Scientist: The surface in question lies on ribosomal protein L7Ae from Shuttleworthia, where a helix near the start of the chain, another near the end, and their adjoining loops form a patch. The binder is a nanobody, numbered sequentially along its chain and not by an antibody scheme.

The target sequence, possibly one domain of the protein, is: MNRVLQFLGLCARGRHVQSGAFSVEKNVKRHRAALVVVAEDASENTKKDFRDMCSYYHTDLRIYGSKISIGHAIGQKMRAVVCVTDRKMAEALCQKIDAESTTE

The starting nanobody is: QVQLVESGGGLVQPGGSLRLSCVDSRSIDNVILANWYRQAPGKERELVAALILDTTAEYADSVKGRFTISRDNAKNTVYLQMRDLKPEDTAVYYCNLLDIETFEWTPWGQGTQVTVSS

A model of the two together, with the target as the first chain:
């Protein structure tokens, strides 16, 4: 499991992760989500919906990983959408995702 | 350059208490996960307590309710408060810290010996 997914798993162990489209939407609208992560293999409608939502609510968003890899990282089967609710953890996760993109 | 120093161990009777300290020469502000492990003679090192940031603590079943993990960033210290100590708690105790920026664990220190006997 790569470092980004290992870190996401730590966030979940710390109870700083909410998962699933409904729960994530609720947390974004309540300003509790500091970062939304959408799987790369999520549907285009899901990606568009969360891009639009996060833009409106000024919430950071990243497209990263797969439904399977994200699910396994947080102790679940598959998850298309998750959010990190702790601001320090969210910032660190963004930096790790962005660093991986620049080294590709 | 990172050197953890564990301290606070000693000889104590059953039912007694000890507070272990783990001091890092660097700031622990960037520590995302702090763990306490113990290793009894002839056994593998086992996790006894974990603290994620300073908000969520997890404990091994054998120590739950008796041990409390905490941290003090101003003192660069992670603590393990041990109460109601039992002979089976006898071990060398080690701490290990995970840095959020480097995502690397600290090297093992020398540990601190805890001996519980009558």
């Amino acid at each position: 499991m790569n470092r980004v997914l290992q870190f996401l798993g730590l966030c979940a162990r710390g109870r700083h992760v909410q998962s699933g489209a409904f729960s994530v939407e609720k947390n974004v609208k309540r300003h509790r989500a500091a970062l939304v992560v959408v799987a790369e293999d999520a549907s285009e409608n899901t990606k568009k919906d969360f891009r639009d939502m996060c833009s409106y609510y000024h919430t950071d968003l990243r497209i990263y990983g797969s439904k399977i890899s994200i699910g396994h990282a947080i102790g679940q089967k598959m998850r298309a959408v998750v959010c990190v609710t702790d601001r320090k953890m969210a910032e660190a996760l963004c930096q790790k995702i962005d660093a991986e993109s620049t080294t590709e | 350059q990172v050197q953890l120093v564990e301290s606070g161990g000693g000889l104590v009777q059953p039912g007694g208490s000890l507070r272990l300290s783990c001091v890092d020469s660097r700031s622990i502000d960037n520590v995302i996960l702090a763990n306490w492990y113990r290793q009894a003679p002839g056994k593998e090192r086992e996790l006894v307590a974990a603290l994620i940031l300073d908000t969520t603590a997890e404990y091994a079943d054998s120590v739950k309710g008796r041990f409390t993990i905490s941290r003090d960033n101003a003192k660069n210290t992670v603590y393990l408060q041990m109460r109601d100590l039992k002979p089976e708690d006898t071990a060398v105790y080690y701490c290990n810290l995970l840095d959020i920026e480097t995502f690397e664990w600290t090297p093992w220190g020398q540990g601190t010996q805890v001996t519980v006997s009558s």

Colleague: All the structures and outcomes here are computed predictions, plausible but untested by measurement. Each step is made on the best design so far and compared with it.

Scientist: We begin with T102S, in the binder's CDR3 loop. The starting design has no reliable binding pose, so T102 has no known partner. What happens?

Colleague: The modelled interface improves, and S102 is kept. Its backbone hydrogen-bonds to the target's R3. Serine is threonine minus a methyl group, which may let the loop settle, but a backbone contact doesn't explain a side-chain preference.

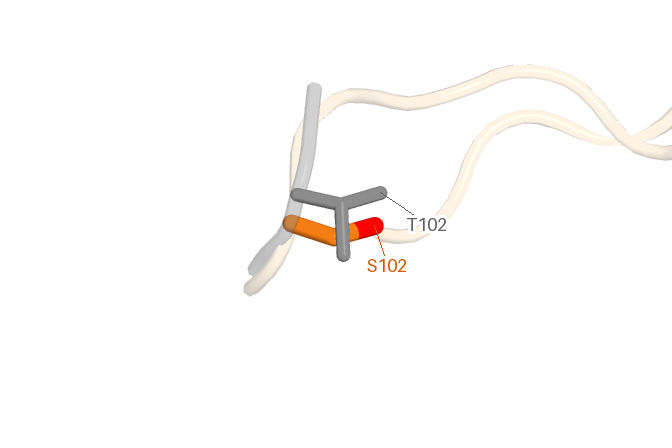
T102S is shown with no target residue near enough to draw; in close-ups, old side chains are gray, new ones orange and target residues blue. Only one of the repeated predictions is pictured each time, with dashes for its possible hydrogen bonds; some don't hold up in repeat predictions, and the text doesn't count them.

Scientist: What about I52Q, L53V and F103V? In CDR2, I52 rests on the target's L10, R13 and G14, and L53 on its H16 and M89. In CDR3, F103 covers the target's R3, Q6 and F7.

Colleague: Together they are expected to reduce affinity sharply, and no dependable pose remains. One nonpolar side chain turns polar and the others shrink, probably weakening the packing, though the blame can't be divided.

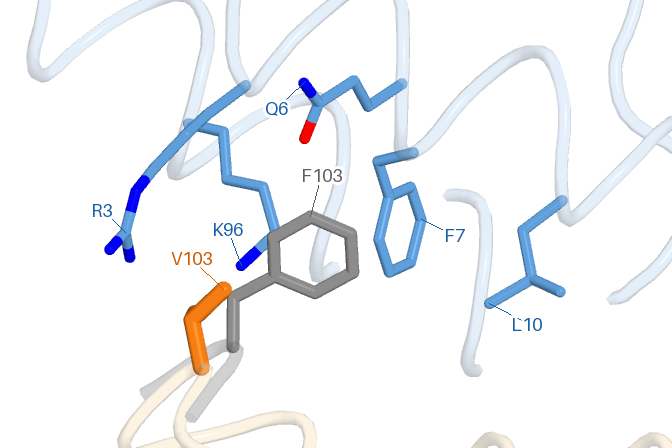
F103V, overlaid on the earlier pose, with target residues R3, Q6, F7, L10 and K96.

Scientist: Take I32F, L53W and E58Q. In CDR1, I32 touches the target's F7, L10 and M89. L53 meets its H16 and M89, and E58 in CDR2 forms a salt bridge with its R13.

Colleague: The modelled interface deteriorates badly, leaving the binder's placement uncertain. The larger rings may crowd the contact, and glutamine lacks the charge for a salt bridge. Any of these could be responsible.

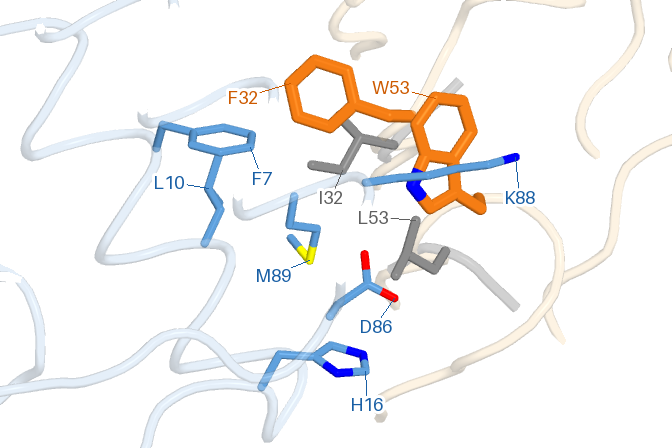
L53W and I32F beside target residues F7, L10, H16, D86, K88 and M89.

Scientist: And N30D, I52T and L98I? The binder's N30 grazes the target's K88, I52 lies against L10, R13 and G14, and L98 just reaches L10.

Colleague: This step is expected to reduce affinity greatly, with no clear pose. Threonine offers less nonpolar surface than isoleucine, making I52T a suspect, but it isn't tested alone.

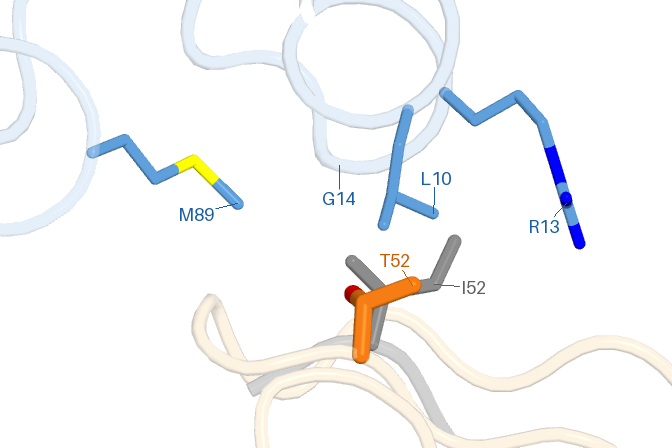
I52T, overlaid on the earlier pose, with target residues L10, R13, G14 and M89.

Scientist: How does S102K fare, given that S102 holds the target's R3 through its backbone?

Colleague: The modelled interface deteriorates severely, and the pose becomes unreliable. Lysine may bring an unwelcome positive charge near R3, or its length may disturb the loop.

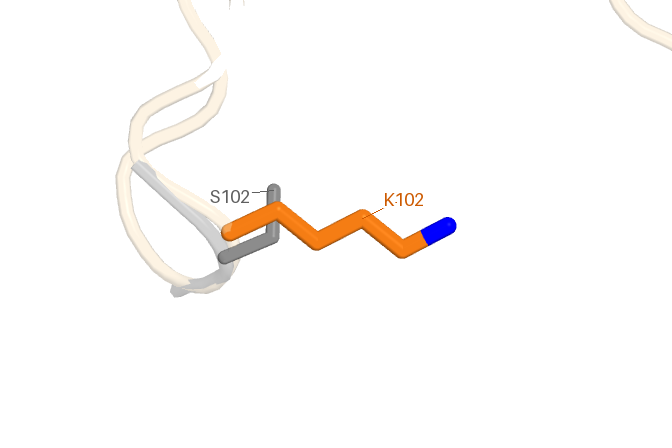
S102K, with no target residue close enough to draw.

Scientist: Now L33I, in CDR1, where the leucine sits against the target's L10.

Colleague: It is expected to reduce affinity greatly, and no convincing pose survives. The side chains are isomers, but isoleucine branches next to the backbone. That suggests shape matters here, beyond being hydrophobic.

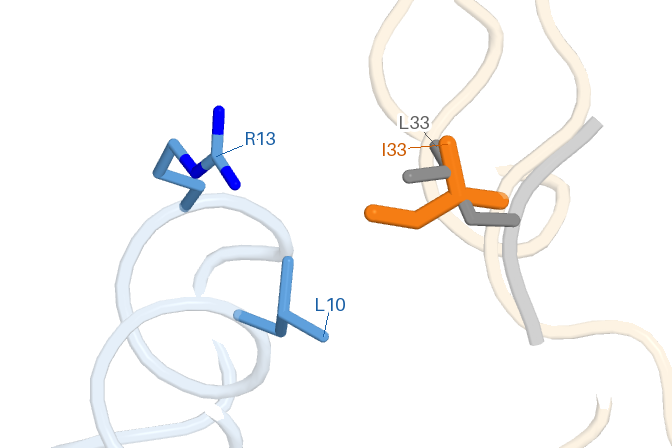
L33I beside target residues L10 and R13.

Scientist: What does E101W do? In CDR3, E101 contacts the target only through a backbone hydrogen bond to K96.

Colleague: It is expected to enhance affinity greatly, and it is carried forward. W101 keeps that bond and lies across the target's K88, E91 and A92, while the binder's F103 gains contact with K96. Lysine and glutamate have nonpolar stems beneath their charged tips, and together with alanine these probably make a good platform for a broad ring.

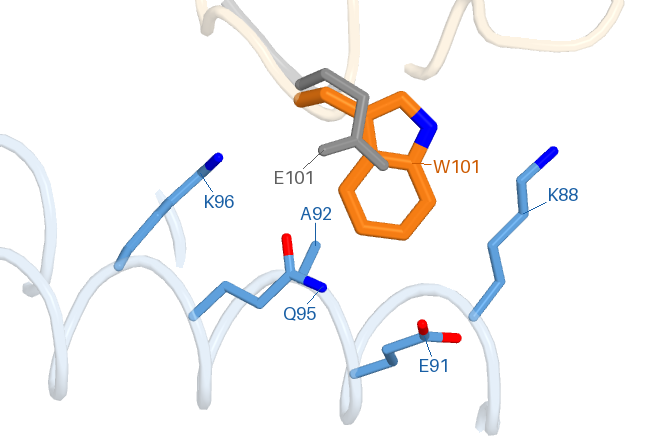
E101W with target residues K88, E91, A92, Q95 and K96.

Scientist: Next door is I100P. I100 nestles against the target's F7, K88 and A92, and its backbone hydrogen-bonds to K96.

Colleague: The modelled interface deteriorates drastically, with no trustworthy pose left. Proline restricts the backbone, lacks an amide hydrogen and reaches less far, so it could upset both the loop and its packing.

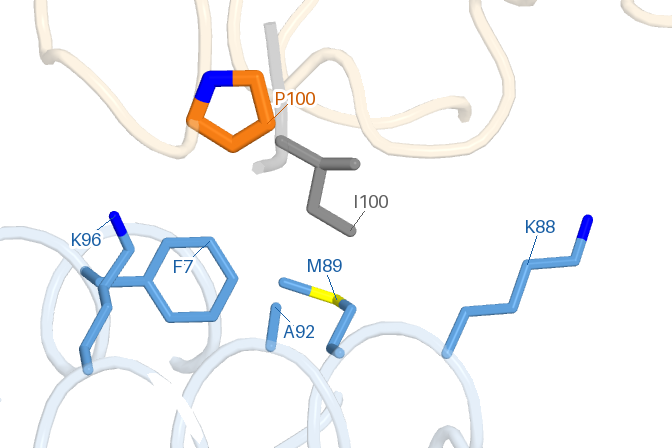
I100P with target residues F7, K88, M89, A92 and K96.

Scientist: And W101D, replacing the ring that covers the target's K88, E91 and A92 and whose backbone bonds to K96?

Colleague: That is expected to reduce affinity steeply. D101 retains the backbone bond but none of the packing, and the binder's L53 loses contact with the target's H16. Both acidic residues fare much worse than tryptophan here, which points to the ring's packing as the advantage, perhaps along with avoiding repulsion from E91.

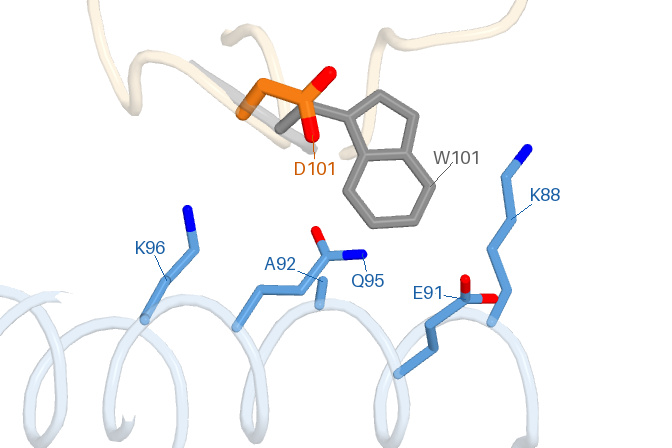
W101D with target residues K88, E91, A92, Q95 and K96.

Scientist: Consider I32V, T56Y and S102T. I32 touches the target's F7, L10 and M89. T56, in CDR2, rests on G14 and hydrogen-bonds to its backbone, and S102 has its backbone bond to R3.

Colleague: The modelled interface improves, and all three replacements are kept. Y56 spreads over the target's R13, G14 and R15 and hydrogen-bonds to R15. V32 touches only L10, and T102 preserves the bond to R3, so serine isn't essential there. Tyrosine is the likeliest source of the gain, since rings lie well against arginines and exposed glycine, but this step doesn't isolate it.

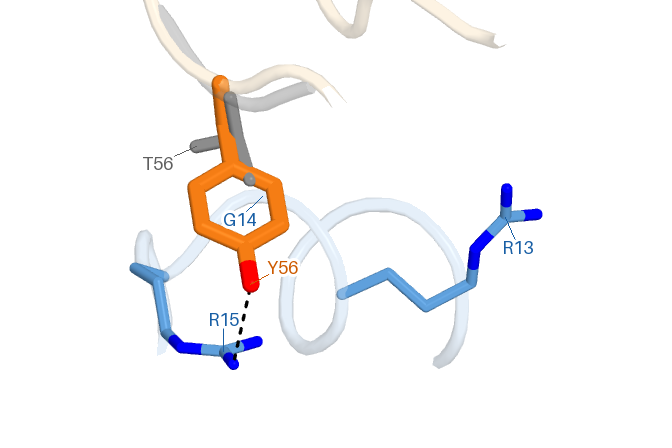
T56Y with target residues R13, G14 and R15.

Scientist: What of L53F, T55R and F103L? L53 now contacts the target's H16, D86 and M89, T55 brushes H16, and F103 covers R3, Q6, F7 and K96.

Colleague: A large deterioration of the modelled interface follows. F53 shifts to the target's K88 and M89, R55 finds no stable partner, and L103 no longer reaches Q6. The binder's L33 also loses L10, while Y56 loses its packing on R13 and its bond to R15. The spread of losses suggests the binder sits differently, though no single replacement can be blamed.

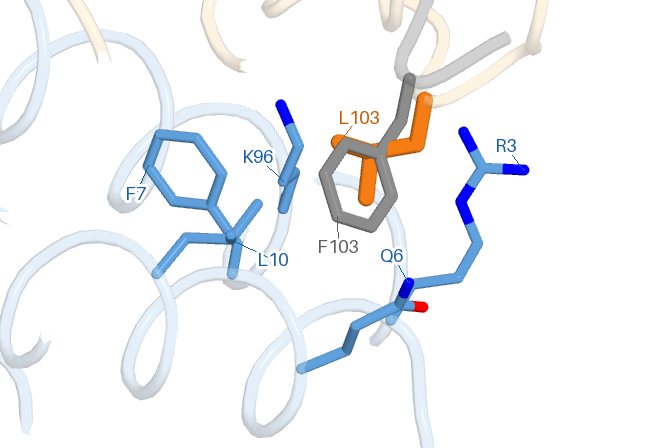
F103L with target residues R3, Q6, F7, L10 and K96.

Scientist: Then N30R. In the best design so far, N30 hydrogen-bonds to the target's K88.

Colleague: Predicted affinity is essentially unchanged, and N30 stays. R30 makes no lasting contact, and the binder's I100 loses touch with the target's M89. The bond to K88 seems dispensable, perhaps because water can substitute for it.

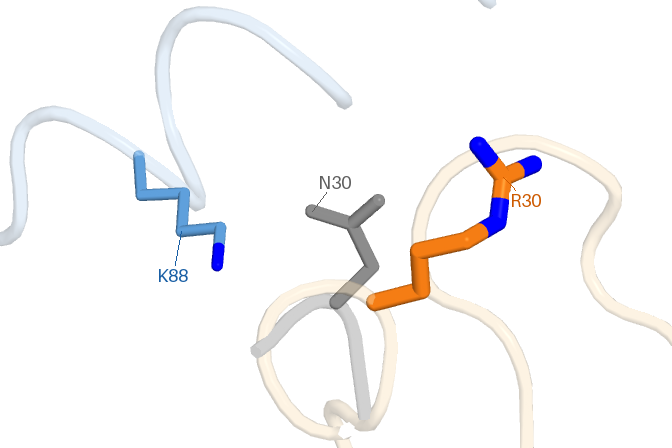
N30R beside the target's K88.

Scientist: How about L33N, L98V and I100F? L33 leans on the target's L10, which L98 only skims. I100 contacts F7, K88, M89 and A92, with its backbone bond to K96.

Colleague: The combination is expected to reduce affinity heavily, and the pose is no longer credible. Polar asparagine is a poor partner for L10, and phenylalanine may not fit the space I100 fills, but their effects can't be separated from each other or from L98V.

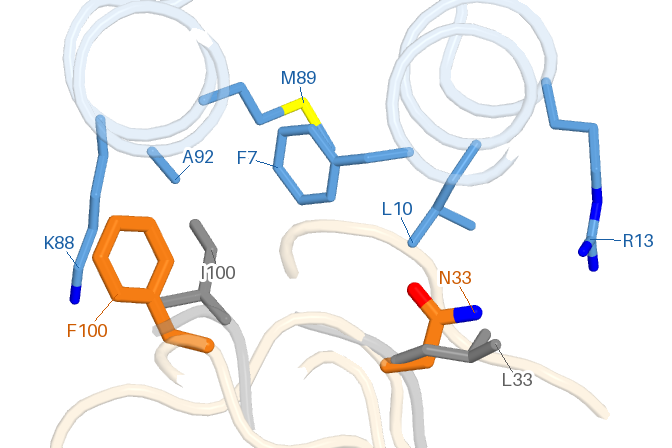
I100F and L33N, overlaid on the earlier pose, with target residues F7, L10, R13, K88, M89 and A92.

Scientist: Suppose we take L33K, Y56F and I100L. L33 and I100 have those same partners, and Y56 covers the target's R13, G14 and R15, hydrogen-bonding to R15.

Colleague: The modelled interface deteriorates greatly. K33 puts a positive charge near the target's R13, F56 keeps the packing without the hydrogen bond, and L100 loses M89. The binder's N30 also lets go of K88. New contacts, a hydrogen bond from T55 to the target's H16 and packing of W101 on its Q95, don't compensate. Charge repulsion is a plausible cause, though not the only candidate.

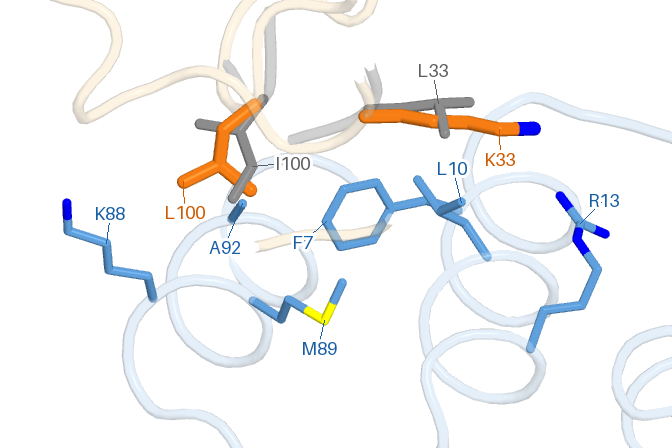
I100L and L33K with target residues F7, L10, R13, K88, M89 and A92.

Scientist: What happens with T55M, F103L and E104D? T55 brushes the target's H16, F103 lies over R3, Q6, F7 and K96, and E104 has no consistent partner.

Colleague: They are expected to reduce affinity markedly, leaving no reliable pose. F103 has the most contact to lose, and every variant lacking its ring fares badly, although each carries other replacements too.

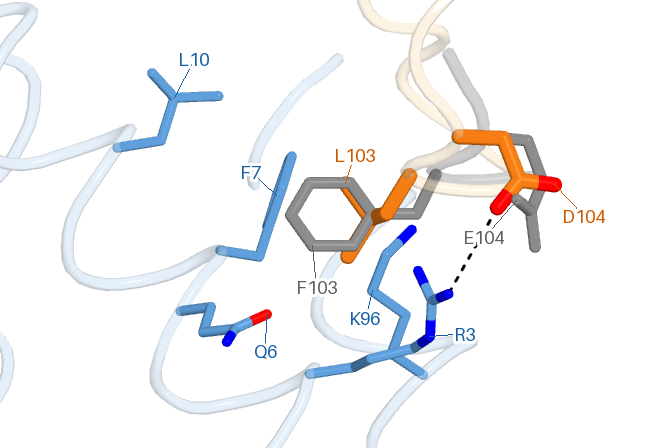
F103L and E104D with target residues R3, Q6, F7, L10 and K96.

Scientist: And D29A, in CDR1, where the backbone of D29 hydrogen-bonds to the target's K88?

Colleague: The modelled interface holds about level, and D29 is retained. A29 makes the same backbone bond, so the acidic side chain apparently adds little.

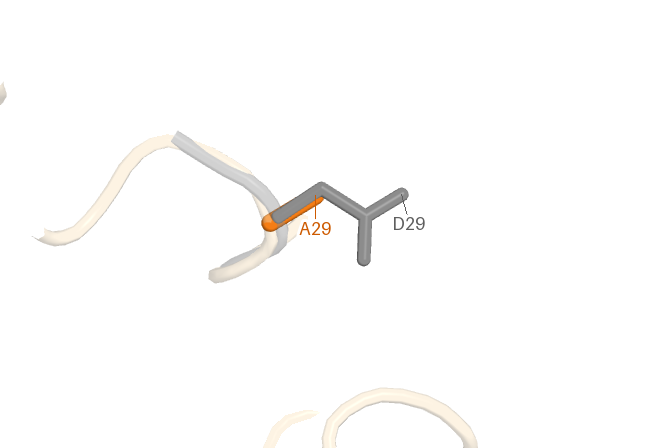
D29A, with no target residue close enough to draw.

Scientist: What about V32T, T55I and I100V? V32 touches the target's L10, and T55 grazes H16. I100 rests on F7, K88, M89 and A92, with its backbone bonded to K96.

Colleague: This step is expected to reduce affinity substantially, and the pose becomes uncertain. Threonine brings a hydroxyl to a nonpolar contact and valine shortens the reach of position 100. Either could matter, as could T55I.

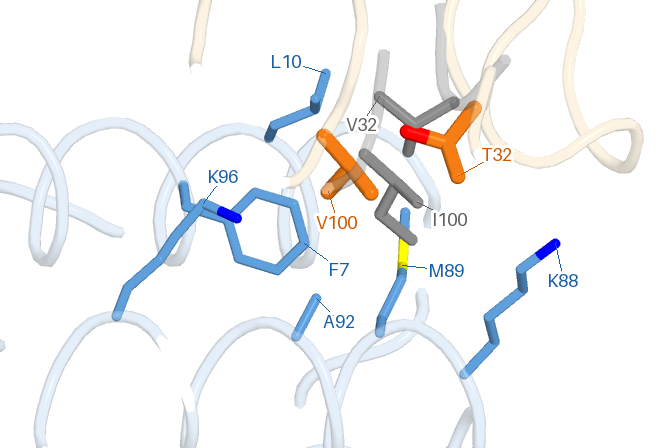
I100V and V32T, overlaid on the earlier pose, with target residues F7, L10, K88, M89, A92 and K96.

Scientist: Which design comes out best overall?

Colleague: The one carrying I32V, T56Y and E101W, with position 102 back at its original threonine. Its modelled interface is confidently placed and greatly improved over the start.

Its sequence is: QVQLVESGGGLVQPGGSLRLSCVDSRSIDNVVLANWYRQAPGKERELVAALILDTYAEYADSVKGRFTISRDNAKNTVYLQMRDLKPEDTAVYYCNLLDIWTFEWTPWGQGTQVTVSS

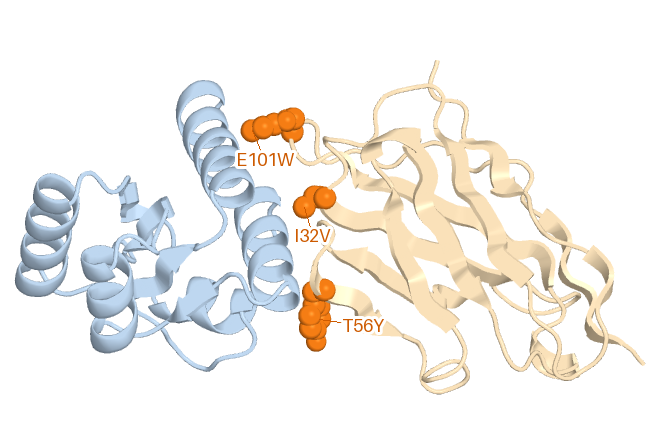
The whole final complex, with the target pale blue, the binder pale orange and side chains that differ from the start as orange spheres.

Scientist: So what does this target want from a binder?

Colleague: The predictions favor nonpolar side chains of the right shape over the target's F7, L10, M89 and A92, supplied by the binder's V32, L33, I52, L53 and I100. Around these, they favor aromatic rings: W101 on the target's K88, E91 and A92, F103 on its R3, Q6, F7 and K96, and Y56 on its R13, G14 and R15. The binder's E58 pairs with R13, and the backbones of I100 and T102 bond to K96 and R3.

The evidence is clearest for tryptophan at 101, leucine at 33 and a small hydroxyl-bearing residue at 102, while the other side-chain preferences rest largely on combined replacements. Binder positions 29 and 30 look tolerant. The predictions argue against isoleucine at 33, proline at 100, an acidic residue at 101 and lysine at 102. More tentatively, they argue against positive charge beside the target's R13 and against polar or bulkier replacements in the nonpolar centre.